Client: Which surface of the target does the binder cover?

Consultant: The target is an RNA 2',3'-cyclic phosphodiesterase from Gammaproteobacteria. The binder, a nanobody, covers one face of a helix and the neighbouring strands, where the two ends of the target's chain lie together. All structures and binding effects here are computed, not measured.

Client: The target sequence is MTARLFFALVPPTELADDIVPRAARLGLGGRLETPSRLHLTLAFHGACDHKTVSRLMARGQAVRGAAFTLSIDRVGGFRRARSVWFGPERAPQRLHDLAGELAPDGVDPTSFTPHITVIRDCAPPTPRPLFPPLIWHVSHVALIESGRQGAPGAYRQLARWRLPDAPGA

The starting nanobody is QVQLQESGGGLVQAGGSLRLSCAASGTTISGNQMGWYRQAPGKQREWVAGILSETLIAYADFVKGRFTISRDNAKNTVFLQMNSLKPEDTAVYYCNRLDDARRGDGDPWGKGTQVTVSS

Consultant: Numbering runs sequentially along each chain, with no antibody scheme. Each variant is compared with the parent, meaning the best design so far.

Client: In the binder's CDR2, Y59 hydrogen-bonds through its backbone to target S54. How would you categorise Y59->W?

Consultant: Strongly affinity-reducing, by prediction, so the parent stays. The variant has no reliable placement on the target. Tryptophan could make the same backbone bond, so its larger ring may be what fits poorly.

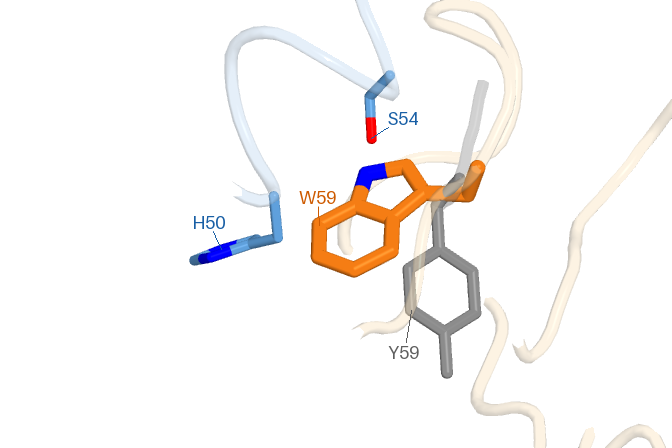
Y59->W near target H50 and S54, with the old side chain gray, the new one orange and target residues blue. In every panel, a dashed line is a polar contact in that particular model; a bond that most other predictions lack is treated as absent in the text.

Client: In CDR3, binder D100 rests against target R160, and binder A101 only grazes it. Is the variant with D100->S and A101->V predicted to be the better binder?

Consultant: No, predicted far worse, with an uncertain binding position. Removing a negative charge beside arginine could cost attraction, and valine could crowd the loop, but the two effects cannot be separated.

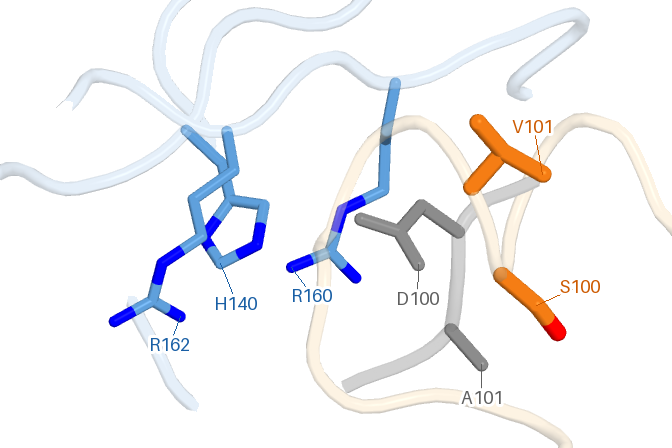
D100->S and A101->V overlaid on the parent's pose, near target H140, R160 and R162.

Client: Binder L56 in CDR2 touches target A3, while binder R103 in CDR3 has no lasting contact. Are L56->D and R103->Y together harmful or helpful to the complex?

Consultant: Very harmful in the prediction, which yields no dependable complex. Aspartate would put a charge against a nonpolar alanine, though this pair cannot show which substitution is responsible.

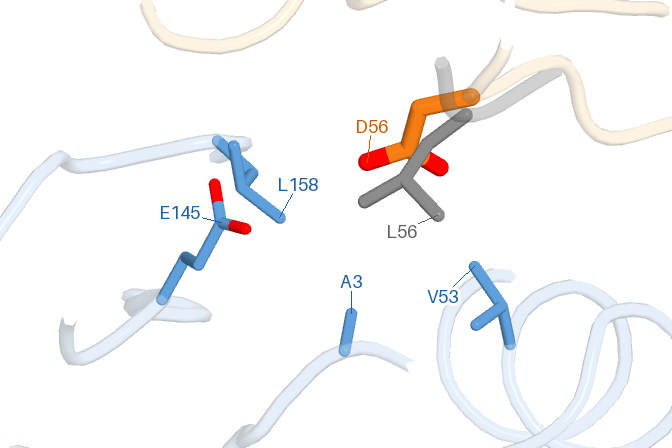
L56->D overlaid on the parent's pose, near target A3, V53, E145 and L158.

Client: Binder G31 in CDR1 makes no consistent contact with the target. Which category does G31->R fall into?

Consultant: Predicted to be sharply affinity-reducing, with no convincing pose. The contacts don't explain it. Glycine allows backbone shapes that other residues resist, and the loop may need one.

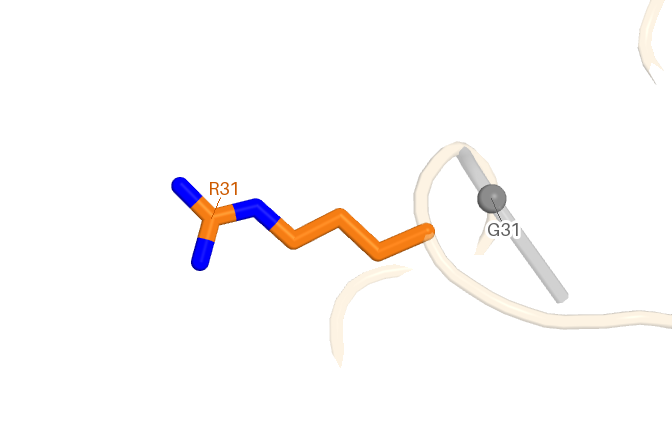
G31->R, with no target residue close enough to be drawn.

Client: Binder L98 in CDR3 lies against target M57 and A159, and its backbone hydrogen-bonds to that of target R160. Is L98->Y predicted to bind better?

Consultant: No, predicted much worse, and its placement is unresolved. A long aromatic ring may not fit between helix and strand while that backbone bond holds.

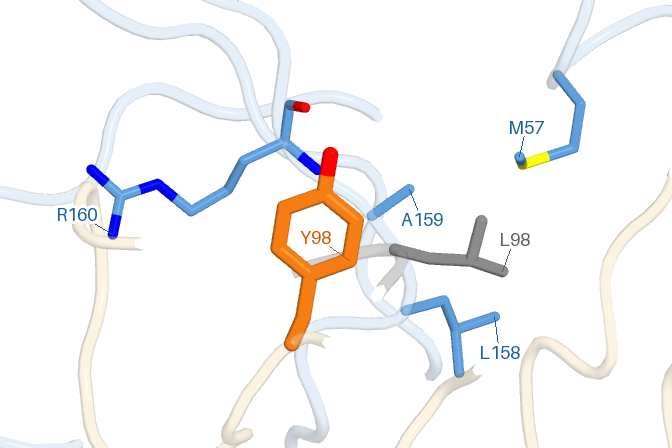
L98->Y overlaid on the parent's pose, near target M57, L158, A159 and R160.

Client: Binder S53 in CDR2 just brushes target E145. Does S53->L harm or help?

Consultant: It is predicted to do great harm, leaving no trustworthy pose. Leucine is larger and cannot hydrogen-bond through its side chain, which probably suits this charged neighbourhood badly.

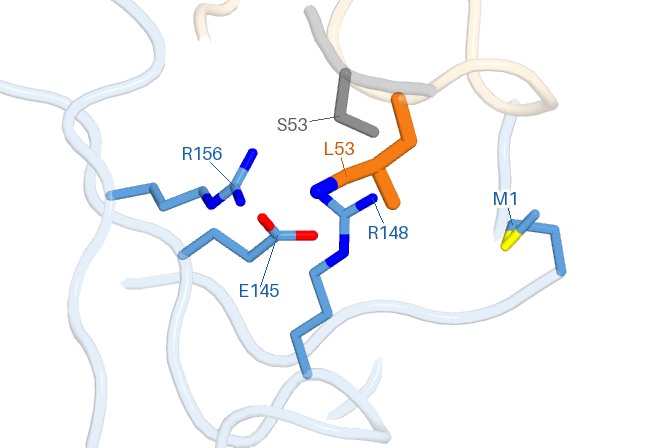
S53->L near target M1, E145, R148 and R156.

Client: Back to binder L98, with its contacts to target M57, A159 and R160. How do you categorise L98->V?

Consultant: Strongly affinity-reducing in the prediction, with no settled binding mode. Valine is nonpolar too, but shorter and branched nearer the backbone. Since tyrosine also fares badly, shape probably matters here.

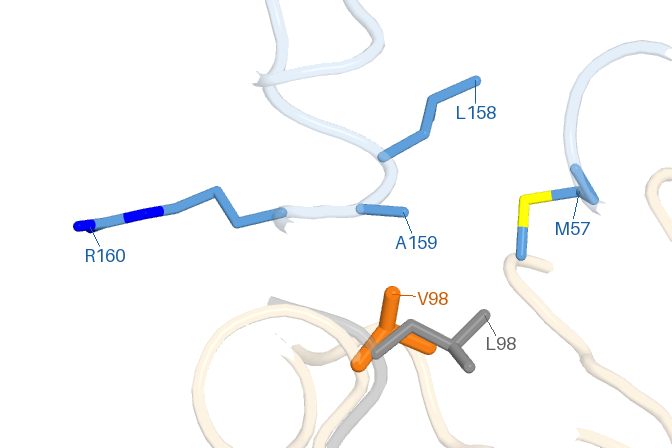
L98->V overlaid on the parent's pose, near target M57, L158, A159 and R160.

Client: Is L98->E, replacing that same leucine beside target M57 and A159, predicted to be the better binder?

Consultant: No, predicted far worse, and it cannot be placed with confidence. Although target R160 is close, the leucine side chain faces nonpolar residues, where burying a carboxylate is likely to be costly.

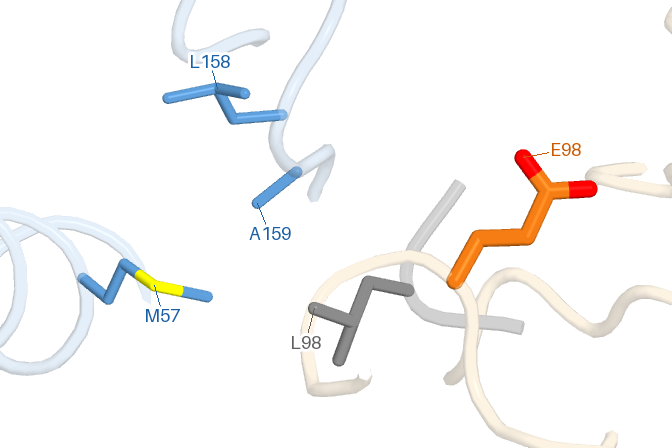
L98->E near target M57, L158 and A159.

Client: Binder T55 in CDR2 sits against target M1. Is T55->V harmful or helpful?

Consultant: Computed to be very harmful, with no reliable pose. Valine has nearly threonine's shape but lacks the hydroxyl, so this position may need a polar group. The contact with methionine doesn't explain the result.

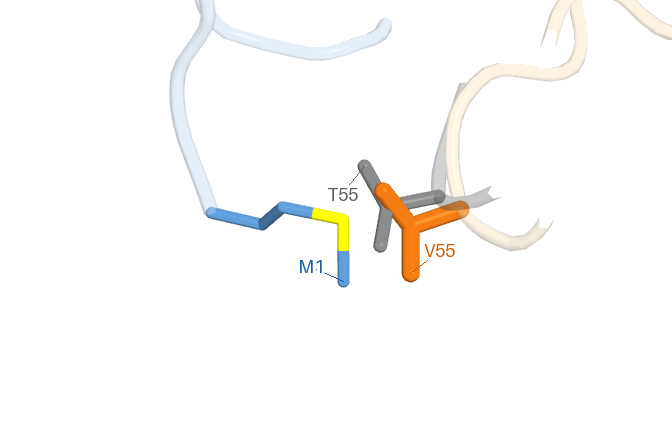
T55->V overlaid on the parent's pose, near target M1.

Client: And how would you class L98->N, again at the binder leucine touching target M57, A159 and R160?

Consultant: Predicted to be heavily affinity-reducing, with its position on the target in doubt. Asparagine is close to leucine in shape but polar. Taken together, the substitutions here suggest that both leucine's shape and its nonpolar character count. The starting design is still the parent.

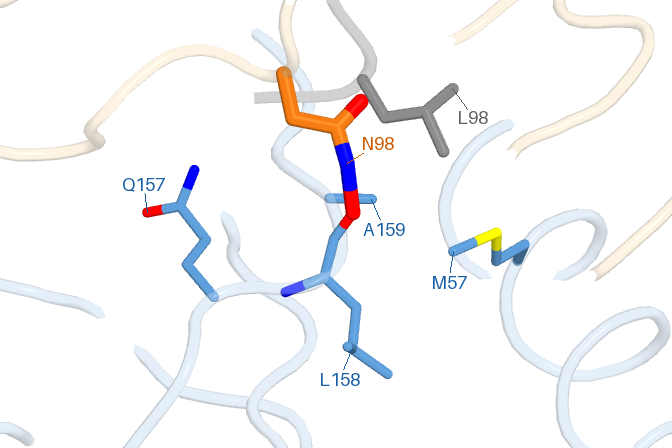
L98->N near target M57, Q157, L158 and A159.

Client: Binder Q33 in CDR1 leans on target L158. Is the Q33->S variant predicted to be the better binder?

Consultant: Yes, predicted far better, and it becomes the parent. Binder S33 hydrogen-bonds to the backbone of target L158, and binder L56 gains contact with L158 too. The short side chain probably lets the binder settle closer while its hydroxyl satisfies an exposed backbone group on the strand.

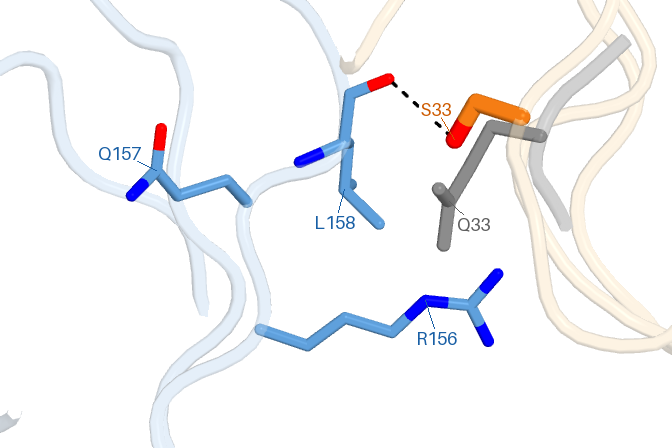
Q33->S near target R156, Q157 and L158.

Client: In this parent, binder T55 only skims target M1. Is T55->D harmful or helpful to the complex?

Consultant: Helpful, by prediction, so it is carried forward with Q33->S. Binder D55 makes fuller contact with target M1, and the backbone of binder A101 gains a hydrogen bond to target H140. Given the valine result on the earlier parent, polarity seems useful here, though no salt bridge appears to account for the gain.

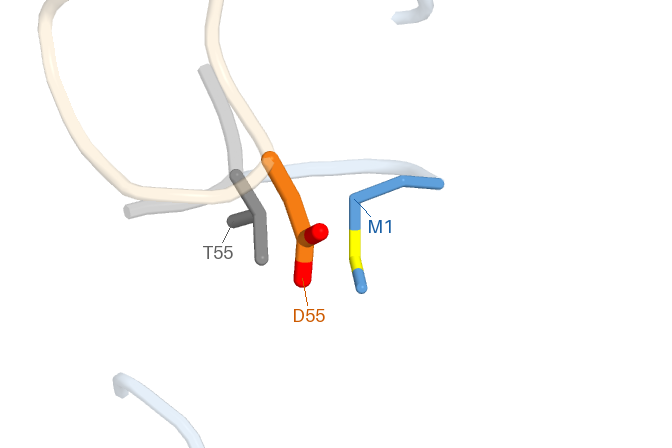
T55->D near target M1.

Client: Binder S33 hydrogen-bonds to the backbone of target L158. What is the category for S33->A?

Consultant: Strongly affinity-reducing, as modelled, so serine stays. Alanine still touches target L158 but cannot make that bond. Binder W47 also loses contact with target Q61, and binder A58 with target M57. Small size is apparently not enough, and the hydroxyl may help seat the binder against the helix as well.

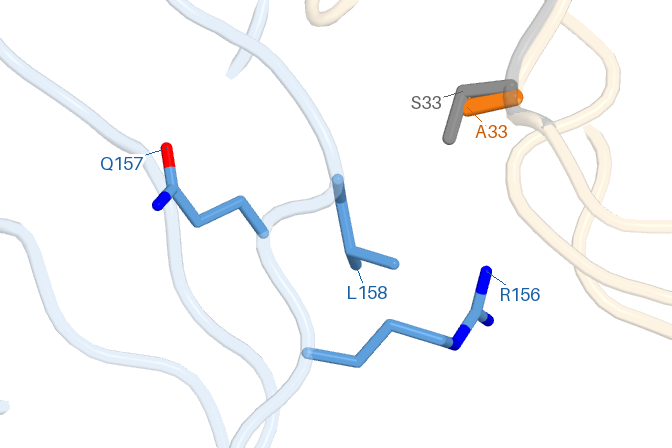
S33->A near target R156, Q157 and L158.

Client: Binder R102 in CDR3 has no persistent target contact. Is R102->G predicted to bind better?

Consultant: No, predicted worse, and the parent is unchanged. Binder G102 gains a backbone-to-backbone hydrogen bond with target R162, and the backbone of binder G31 bonds to target R156. However, binder A58 loses target M57, and binder A101 loses its bond to target H140. Binder R103 also comes up against target R160, pairing like charges. A more flexible loop may rearrange at a cost that outweighs its new bonds.

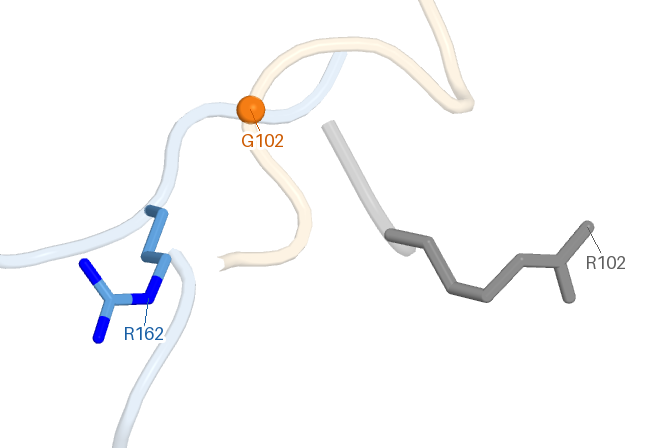
R102->G near target R162, with the parent overlaid on the variant's pose.

Client: Binder L56 now contacts both target A3 and L158. Does L56->D alone harm or help?

Consultant: It is predicted to be very harmful, with no credible pose, so leucine stays. This isolates a substitution previously paired with R103->Y, although on a different parent. A charge against this nonpolar patch seems sufficient to disrupt the complex.

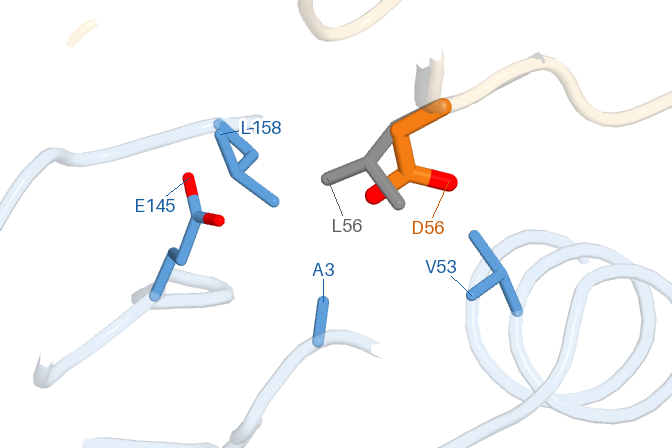
L56->D overlaid on the parent's pose, near target A3, V53, E145 and L158.

Client: Binder I57 in CDR2 lightly touches target H50 and S54, and binder R103 now grazes target R162. How would you categorise I57->F with R103->N?

Consultant: Affinity-enhancing, by prediction, and both are kept. Binder F57 brushes target H50, V53 and S54, while binder N103 still only grazes target R162. The ring may cover more of the helix, and asparagine removes a positive charge near target arginines. The contacts change too little to explain the gain, and neither substitution can be credited alone.

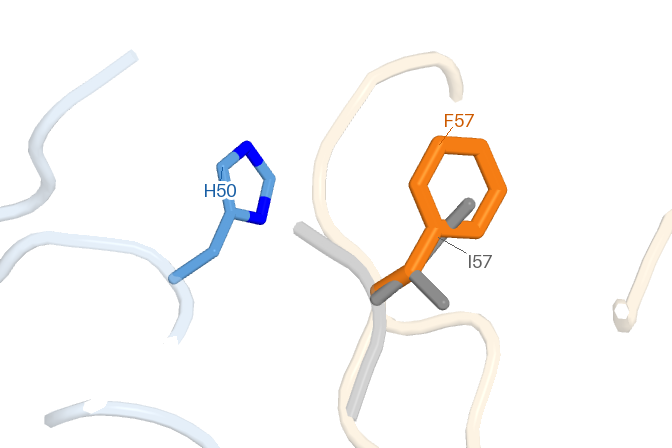
I57->F near target H50.

Client: Which design is best overall?

Consultant: The one carrying Q33->S, T55->D, I57->F and R103->N. It is predicted to bind far better than the start, with a confidently modelled interface.

Its sequence is QVQLQESGGGLVQAGGSLRLSCAASGTTISGNSMGWYRQAPGKQREWVAGILSEDLFAYADFVKGRFTISRDNAKNTVFLQMNSLKPEDTAVYYCNRLDDARNGDGDPWGKGTQVTVSS

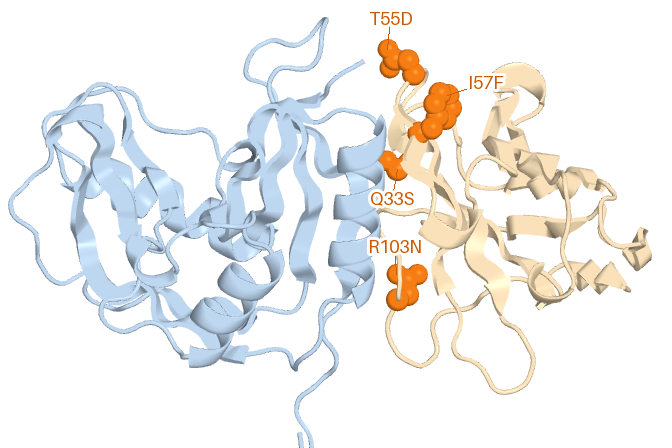
The whole final complex, with the target pale blue, the binder pale orange and side chains that differ from the start as orange spheres.

Client: So what does this target want from a binder?

Consultant: The predictions favor nonpolar contact across the helix and strands, edged with hydrogen bonds. In the final model, target M57 is surrounded by binder W47, L52, A58 and L98, while binder L56 covers target A3 and V53. Leucine is favored at binder position 98 over every alternative tried, and at 56 over aspartate.

Around that core, the predictions favor small polar side chains. Binder S33 hydrogen-bonds to target R156 and the backbone of target L158, and binder S53 bonds to target R148. The backbones of binder L52, Y59 and L98 bond to target R156, S54 and R160, respectively. Aspartate is preferred at binder position 55, although its contact with target M1 is not a steady feature of the final model. Binder F57 and N103 are supported only as a pair.

The predictions argue against putting charge on the nonpolar patch, removing polarity at binder positions 33 or 55, and adding bulk at 31, 53 or 59. They also call for care in CDR3, where even a residue with no steady contact can matter, and where positive charge sits uneasily beside the target's arginines.